Mutations in a minibinder against a Gemmatimonadota chemotaxis protein

A surface rich in valine, alanine and proline offers a binder few side chains with which to form hydrogen bonds or salt bridges. The site considered here, on a chemotaxis signal transduction protein from Gemmatimonadota, poses this problem: it consists mainly of nonpolar strands and loops, with occasional charged residues.

Target sequence: MSVLAVHAGGAEFGIPADRVREVLRPPPLTRVPAPPPGILGVAQVRGTVLAVMDLGARLGMAPVASDGRLVVVWGRGREAVGLLVDRVVGLAEAEDGESAPPAEAEAALPAGWLAGVSAPAPGRRVALLHLERVLGEEAT

Starting minibinder, 67 residues: SLARYLRKIRQLFRKMMYLIEKARRKYGGDPRALRRVVRRIRRRYDKLYEAAYEQYEEDVRNGRNDD

Computed backbone of the complex, before any changes:
């Protein structure tokens, strides 16, 4: 399957490419007070209002250190969510037969958030996320 | 319940921005008055964002996951 590879929290993650709406420079953000872990606030992009998460922080890892990029994904019910990441690497192919065992940091993710680890090249690890779990969505 | 919280803060943001834009039209010729009204609107909405989080925490504590 095709994934968008991004860097967040000092690691590389894959987001299902068919869930990615667009990638933007981070827009002005309205911070909300005392949010749930990893939630930053709200932004407006071309008339659309998005909730914004810092992906690294959402995963219990380091937050975005500098400018970053906003990866806009489709949530359940066609609601859009912005994932703030350190940078976007690009599209990659991930196949079930090319899985690698998780490293300690990846294994520390909450149960069910890690779909697997792809090793698309020597020395490269792409942790595949169950996006609905990361977004706090439950399937019915 | 996180999904419900995210929906609520987006809803609050839309309402807040509507009120701010309305204030800009009404007080556009008086920058001091506009700044005071916008600040009051933002302070009100900060309390509403806090209430949204309190509801989220209550839902999590009570085991509500289908919001």
């Amino acid at each position: 399957m095709s994934v968008l590879a991004v860097h967040a929290g000092g690691a590389e993650f894959g987001i299902p490419a068919d869930r990615v709406r667009e990638v933007l420079r981070p827009p002005p953000l309205t911070r909300v007070p005392a949010p749930p872990p990893g939630i930053l606030g709200v932004a407006q992009v071309r008339g659309t209002v998005l909730a914004v998460m810092d992906l690294g922080a959402r995963l219990g890892m380091a937050p975005v250190a500098s400018d970053g990029r906003l990866v806009v994904v489709w949530g359940r019910g066609r609601e859009a969510v912005g994932l703030l990441v350190d940078r976007v690497v690009g599209l990659a192919e991930a196949e079930d037969g090319e899985s690698a065992p998780p490293a300690e940091a990846e294994a520390a993710l909450p149960a069910g958030w890690l779909a697997g680890v792809s090793a698309p090249a020597p020395g490269r690890r792409v942790a595949l996320l169950h996006l609905e779990r990361v977004l706090g969505e439950e399937a019915t | 319940s996180l999904a419900r919280y995210l929906r609520k803060i987006r809803q609050l943001f839309r309402k807040m921005m509507y009120l701010i834009e309305k204030a800009r039209r009404k007080y556009g010729g008086d920058p001091r008055a506009l700044r005071r009204v916008v600040r009051r609107i933002r302070r009100r909405y900060d309390k509403l964002y806090e209430a949204a989080y309190e509801q989220y925490e209550e839902d999590v504590r009570n085991g509500r996951n289908d919001d």

All structures, and all judgments of whether a mutation strengthens, weakens or preserves binding, are computed rather than measured.

In the starting model, the binder's first helix lies across target strand residues Val42, Val49 and Ala51, and its Arg7 and Arg10 form salt bridges with target Glu79. The second helix covers the target's proline-rich loop from Val32 to Pro36. Each variant is made from the best design so far and compared with it.

Between the starting design and the D46R/Y49L/E57L variant, neither is predicted to be the better binder. On the second helix, Arg46 rests against target Pro33, which the aspartate only grazed, and Leu49 keeps the tyrosine's contacts with target Val32 and Pro33. Position 57 has no lasting contact as either glutamate or leucine. The mutations are not kept.

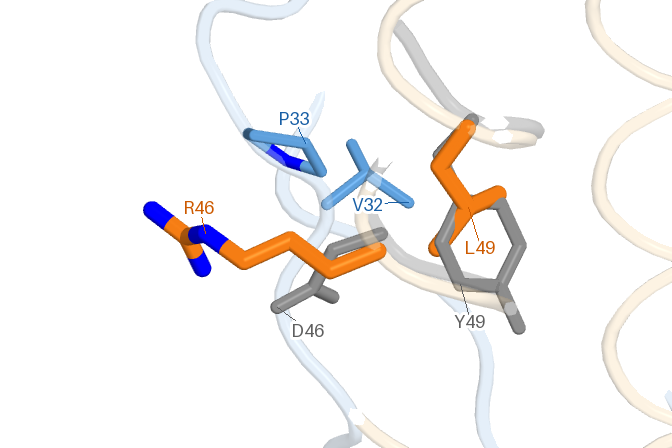
Y49L and D46R beside target Val32 and Pro33, with old side chains in gray, new ones in orange and target residues in blue. Throughout, dashed lines are the polar contacts of just the one model drawn; the description keeps to bonds found in a majority of the models.

E50Y is expected to leave affinity for the target intact. This second-helix position trades contact with target Pro33 for contact with neighboring Ala34, apparently an even exchange. The starting design stays.

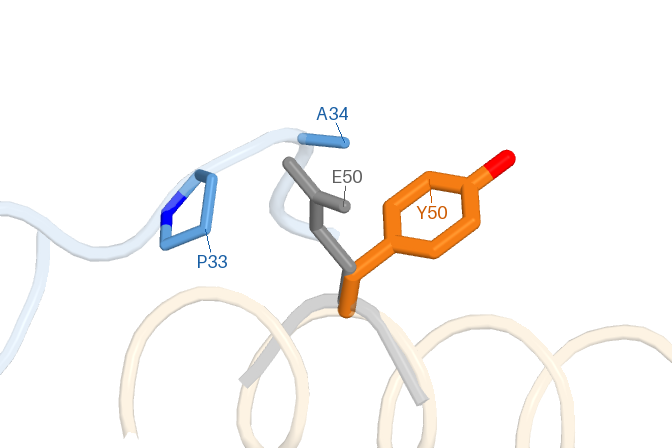
E50Y with target Pro33 and Ala34.

The A3P variant shows better predicted binding. Near the start of the first helix, Ala3 hardly reaches target Gly136, whereas proline lies against both Gly136 and Glu137. Proline is often tolerated in a helix's first turn, and its ring probably adds useful packing here, although binder Arg10 loses its packing against target Glu79. This becomes the best design so far.

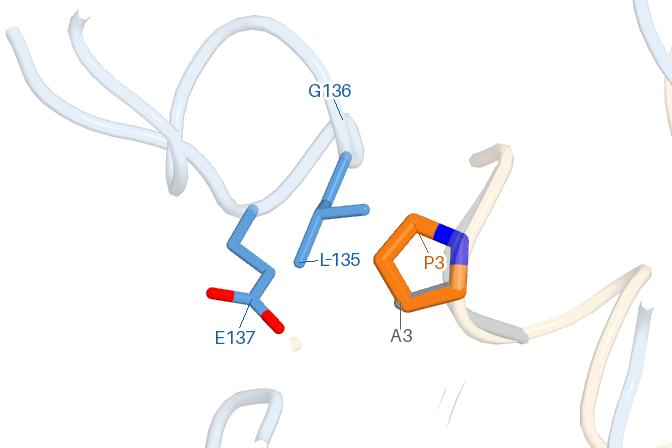
A3P with target Leu135, Gly136 and Glu137.

With Y53H, computed affinity is maintained. On the second helix, Tyr53 spans target Ala34, Pro35 and Pro36. Histidine gives up the Pro35 contact but hydrogen-bonds to the Ala34 backbone, and the two effects may cancel. Tyrosine is retained.

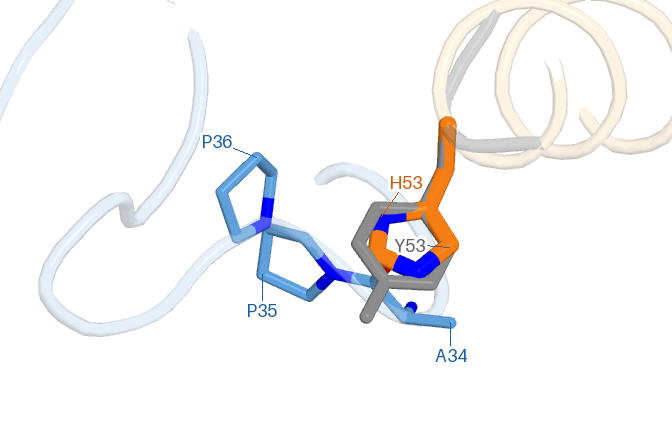
Y53H with target Ala34, Pro35 and Pro36.

Of the best design so far and its I9V variant, the former is predicted to bind better. Ile9, on the first helix, sits against target Val42, which the shorter valine scarcely reaches. Binder Arg10 regains its packing against target Glu79, but this apparently cannot offset the looser nonpolar fit. Isoleucine stays.

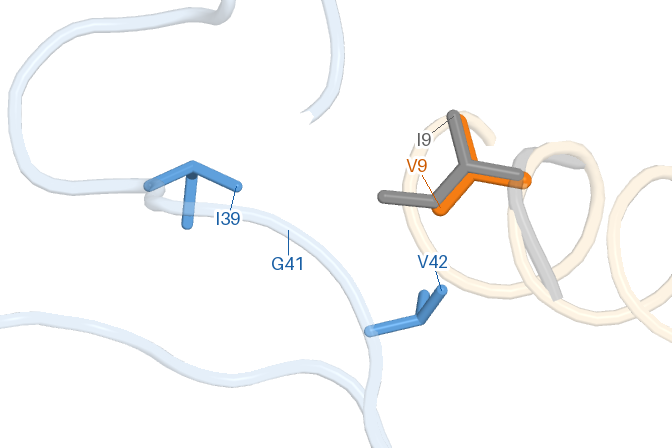
I9V with target Ile39, Gly41 and Val42.

Y53I is expected to preserve affinity. Isoleucine loses the tyrosine's contact with target Ala34 but still covers Pro35 and Pro36, suggesting that these prolines do not require an aromatic partner here. The mutation is not adopted.

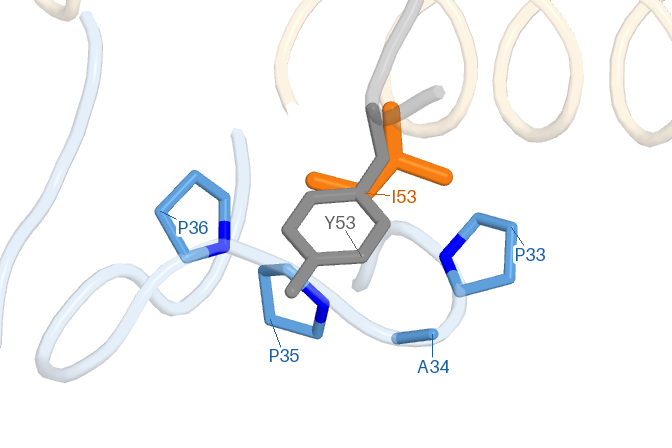
Y53I with the target loop from Pro33 to Pro36.

The Y56F variant shows unchanged binding in the prediction. Either ring at this second-helix position meets target Pro36, so the hydroxyl seems to contribute little. Binder Arg10 again recovers packing against target Glu79. The best design so far still carries only A3P.

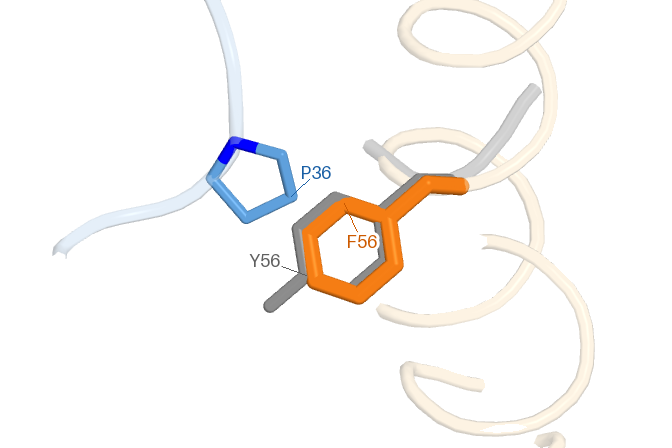
Y56F with target Pro36.

With L2Y/R14K/D67E, computed affinity worsens sharply. Beforehand, first-helix Leu2 nestles against target Pro36, Ile39 and Gly136, binder Arg14 leans on target Val49, and the binder's terminal Asp67 only brushes target Arg76. The variant cannot be placed reliably on the target, so contacts cannot explain the loss or assign it to one mutation. It is discarded.

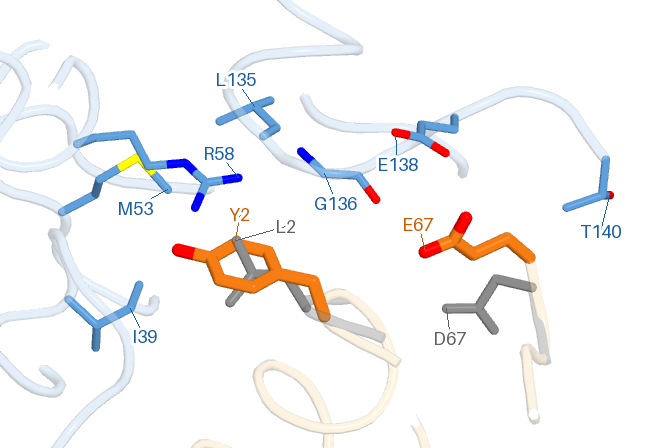
L2Y and D67E with target residues including Ile39, Arg58, Leu135 and Gly136.

Of the best design so far and the L6M/F13Y/E50M variant, the better predicted binder is the variant. On the first helix, Met6 keeps the leucine's contacts with target Ile39 and Ala51 and extends to Val81. Binder Tyr13 covers target Thr30, Val42 and Val49 as phenylalanine did, while binder Met50 replaces a charged side chain against target Pro33. Elsewhere, binder Tyr5 gains target Ile39 and binder Leu2 loses target Gly136. Fuller nonpolar coverage is a plausible cause, though no mutation can be credited alone. All three are carried forward.

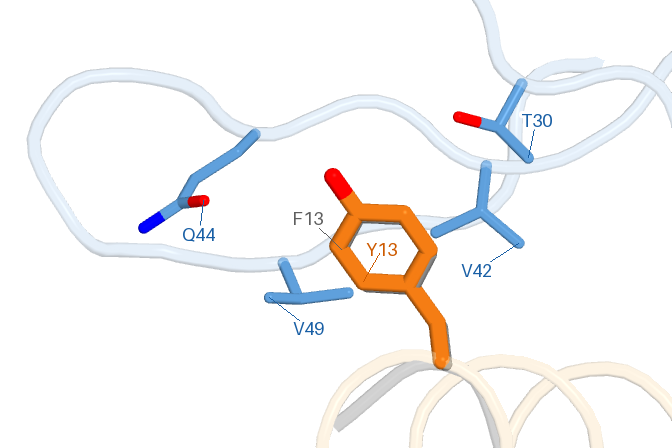
F13Y with target Thr30, Val42, Gln44 and Val49.

Y49F is expected to leave affinity as it is. Phenylalanine meets target Val32 and Pro33, as tyrosine and leucine do, so nonpolar bulk appears sufficient. Nearby, binder Tyr53 picks up target Ala34 and binder Asp46 loses target Pro33. The mutation is set aside.

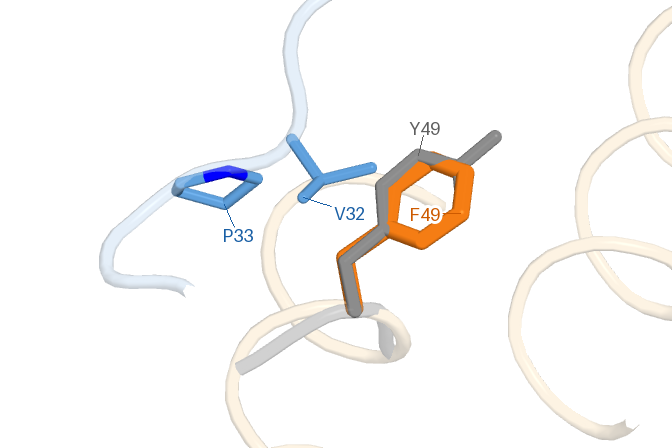
Y49F with target Val32 and Pro33.

The Y53S/E57R variant shows better modelled binding. Binder Ser53 gives up the tyrosine's packing against target Pro35 and Pro36, instead touching Ala34 and hydrogen-bonding to the backbone of Pro33 and Ala34. Binder Arg57 also bonds to the target's Ala34 backbone, whereas glutamate had no stable partner. A proline-rich loop has carbonyls but few amide hydrogens to pair with them, which may explain why these donors suit it. Both mutations are kept.

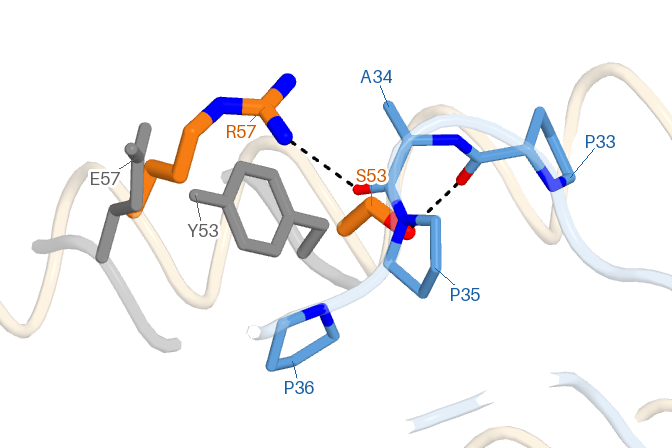
Y53S and E57R with the target loop from Pro33 to Pro36.

With P3R/S53F, predicted affinity falls steeply. Binder Arg3 loses the proline's contacts with target Gly136 and Glu137, and although it forms a salt bridge with target Glu79, it presses against the like-charged target Arg76. Binder Phe53 covers target Ala34, Pro35 and Pro36, but the hydrogen bonds from binder positions 53 and 57 disappear. Either mutation could contribute, and neither is kept.

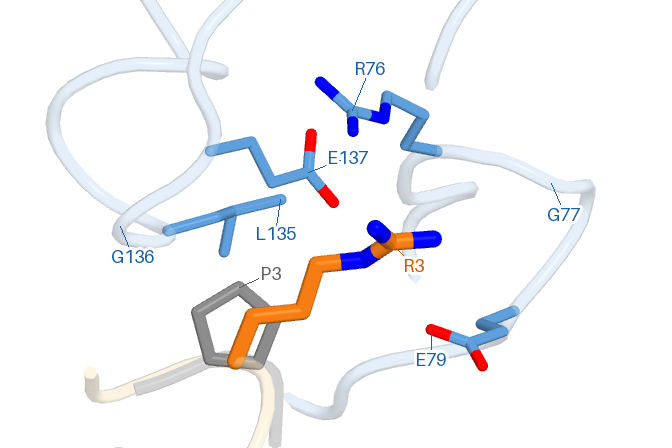
P3R with target residues including Arg76, Glu79, Gly136 and Glu137.

Between the best design so far and a variant with S53F alone, the prediction favors the former. Phenylalanine again spreads over target Ala34 to Pro36 at the cost of the bonds that binder Ser53 and Arg57 make to the target backbone. Serine may therefore serve both as a donor and as a residue small enough to let arginine reach the loop. The milder loss suggests that P3R did additional harm in the preceding variant. Serine stays.

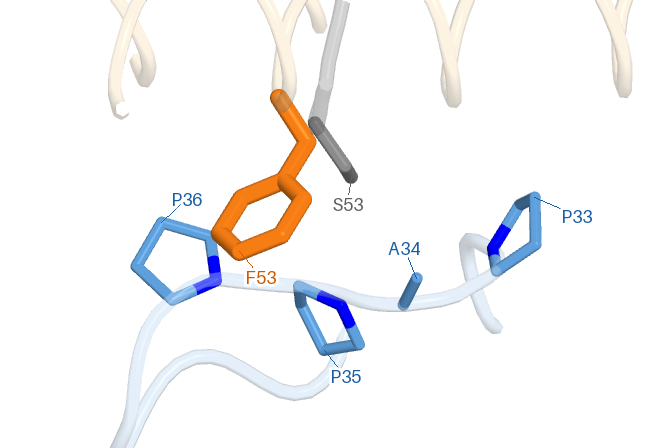
S53F with target Pro33, Ala34, Pro35 and Pro36.

L2M/Y5E/M50R is expected to lower affinity greatly. Binder Met2 adds contact with target Leu135, but first-helix Glu5 loses target Ile39 and second-helix Arg50 loses target Ala34. Binder Ile9 shifts from target Val42 to Pro36, and binder Arg10 and Ser53 lose their hydrogen bonds to the backbone of target Val49 and Pro33, respectively. New charges against nonpolar surface may unsettle the fit, though the individual effects are unresolved. The variant is dropped.

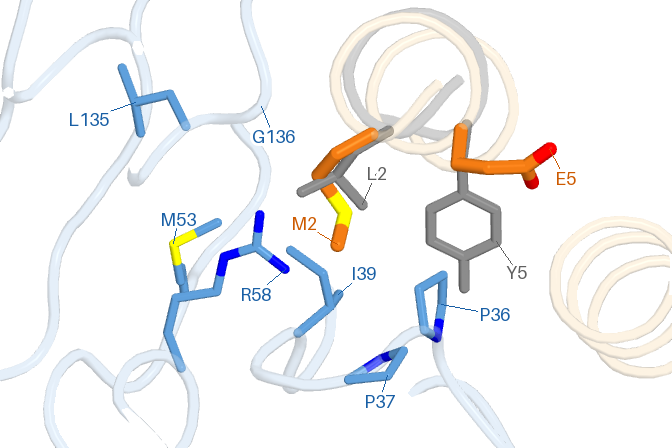
L2M and Y5E with target residues including Pro36, Ile39 and Leu135.

The P3A/Y13L variant shows much poorer predicted binding. Binder Ala3 loses target Glu137 and only skims Gly136, while binder Leu13 keeps target Val42 and Val49 but exchanges Thr30 for Ala43. The salt bridge from binder Arg7 to target Glu79 also goes, as does the bond from binder Arg10 to the target's Val49 backbone. Reversing A3P probably accounts for some of the loss, and removing the aromatic ring may add to it. Neither mutation is retained.

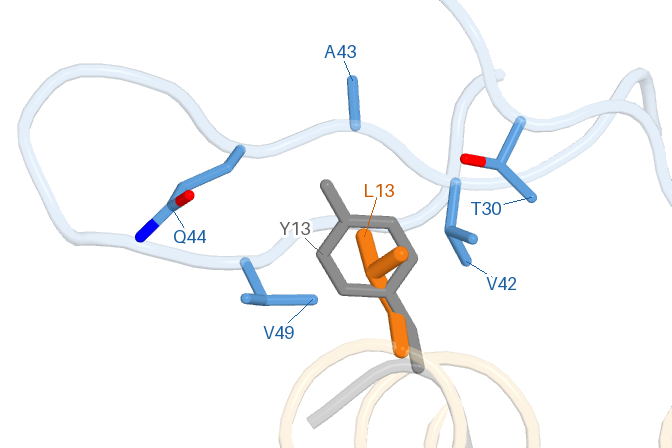
Y13L with target residues including Thr30, Val42, Ala43 and Val49.

With L2W/R7Y/Y13I, computed affinity worsens markedly. The mutations enlarge the side chain facing target Pro36 and Ile39, remove a charge paired with target Glu79, and take away the ring over target Thr30, Val42 and Val49. No dependable bound arrangement emerges, so the cause remains uncertain, and the variant is discarded.

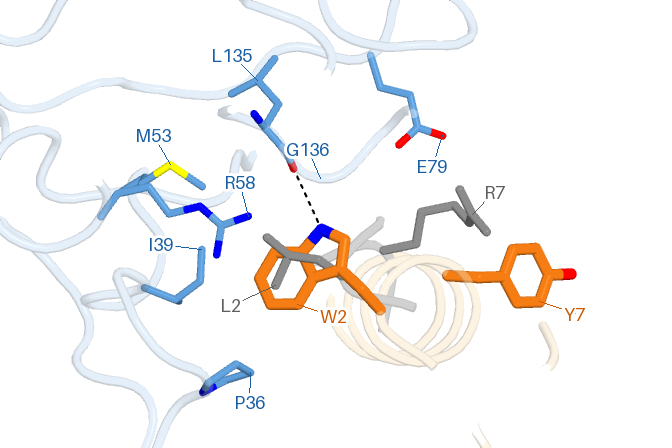
L2W and R7Y with target residues including Pro36, Ile39 and Glu79.

The best design overall carries A3P/L6M/F13Y/E50M/Y53S/E57R. It is predicted to bind far better than the starting design, with a confidently modelled interface.

Final sequence: SLPRYMRKIRQLYRKMMYLIEKARRKYGGDPRALRRVVRRIRRRYDKLYMAASEQYREDVRNGRNDD

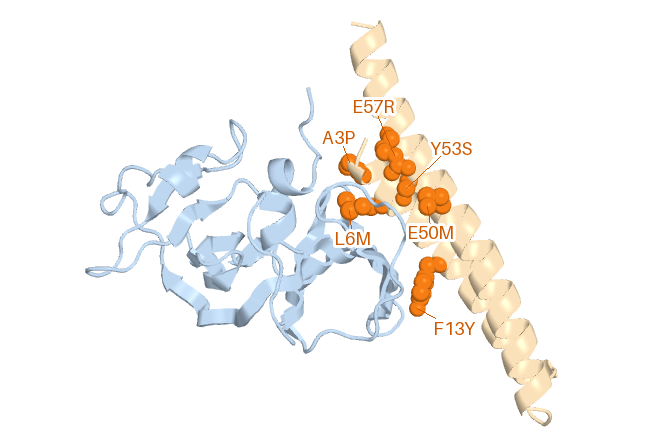
The final complex, with the target in pale blue, the binder in pale orange and side chains that differ from the start as orange spheres.

On the binder's first helix, the predictions favor close nonpolar packing: proline at position 3 against target Gly136 and Glu137, and isoleucine rather than valine at 9 against target Val42. Methionine at 6 and tyrosine at 13 cover the target's strands, although they are favored only as a group with methionine at 50. Binder Leu2 and Tyr5 cover target Pro36 and Ile39, while arginines at 7 and 10 pair with target Glu79.

On the second helix, the predictions favor serine at 53 together with arginine at 57, donating hydrogen bonds to the backbone of the target loop. Binder positions 49 and 56 supply packing and need no hydroxyl. The clearest things to avoid are a shorter side chain at 9 and phenylalanine at 53 once Arg57 is present. Large aromatics at 2, arginine at 3, glutamate at 5 with arginine at 50, and aliphatic residues at 13 also warrant caution, although each appears only alongside other mutations.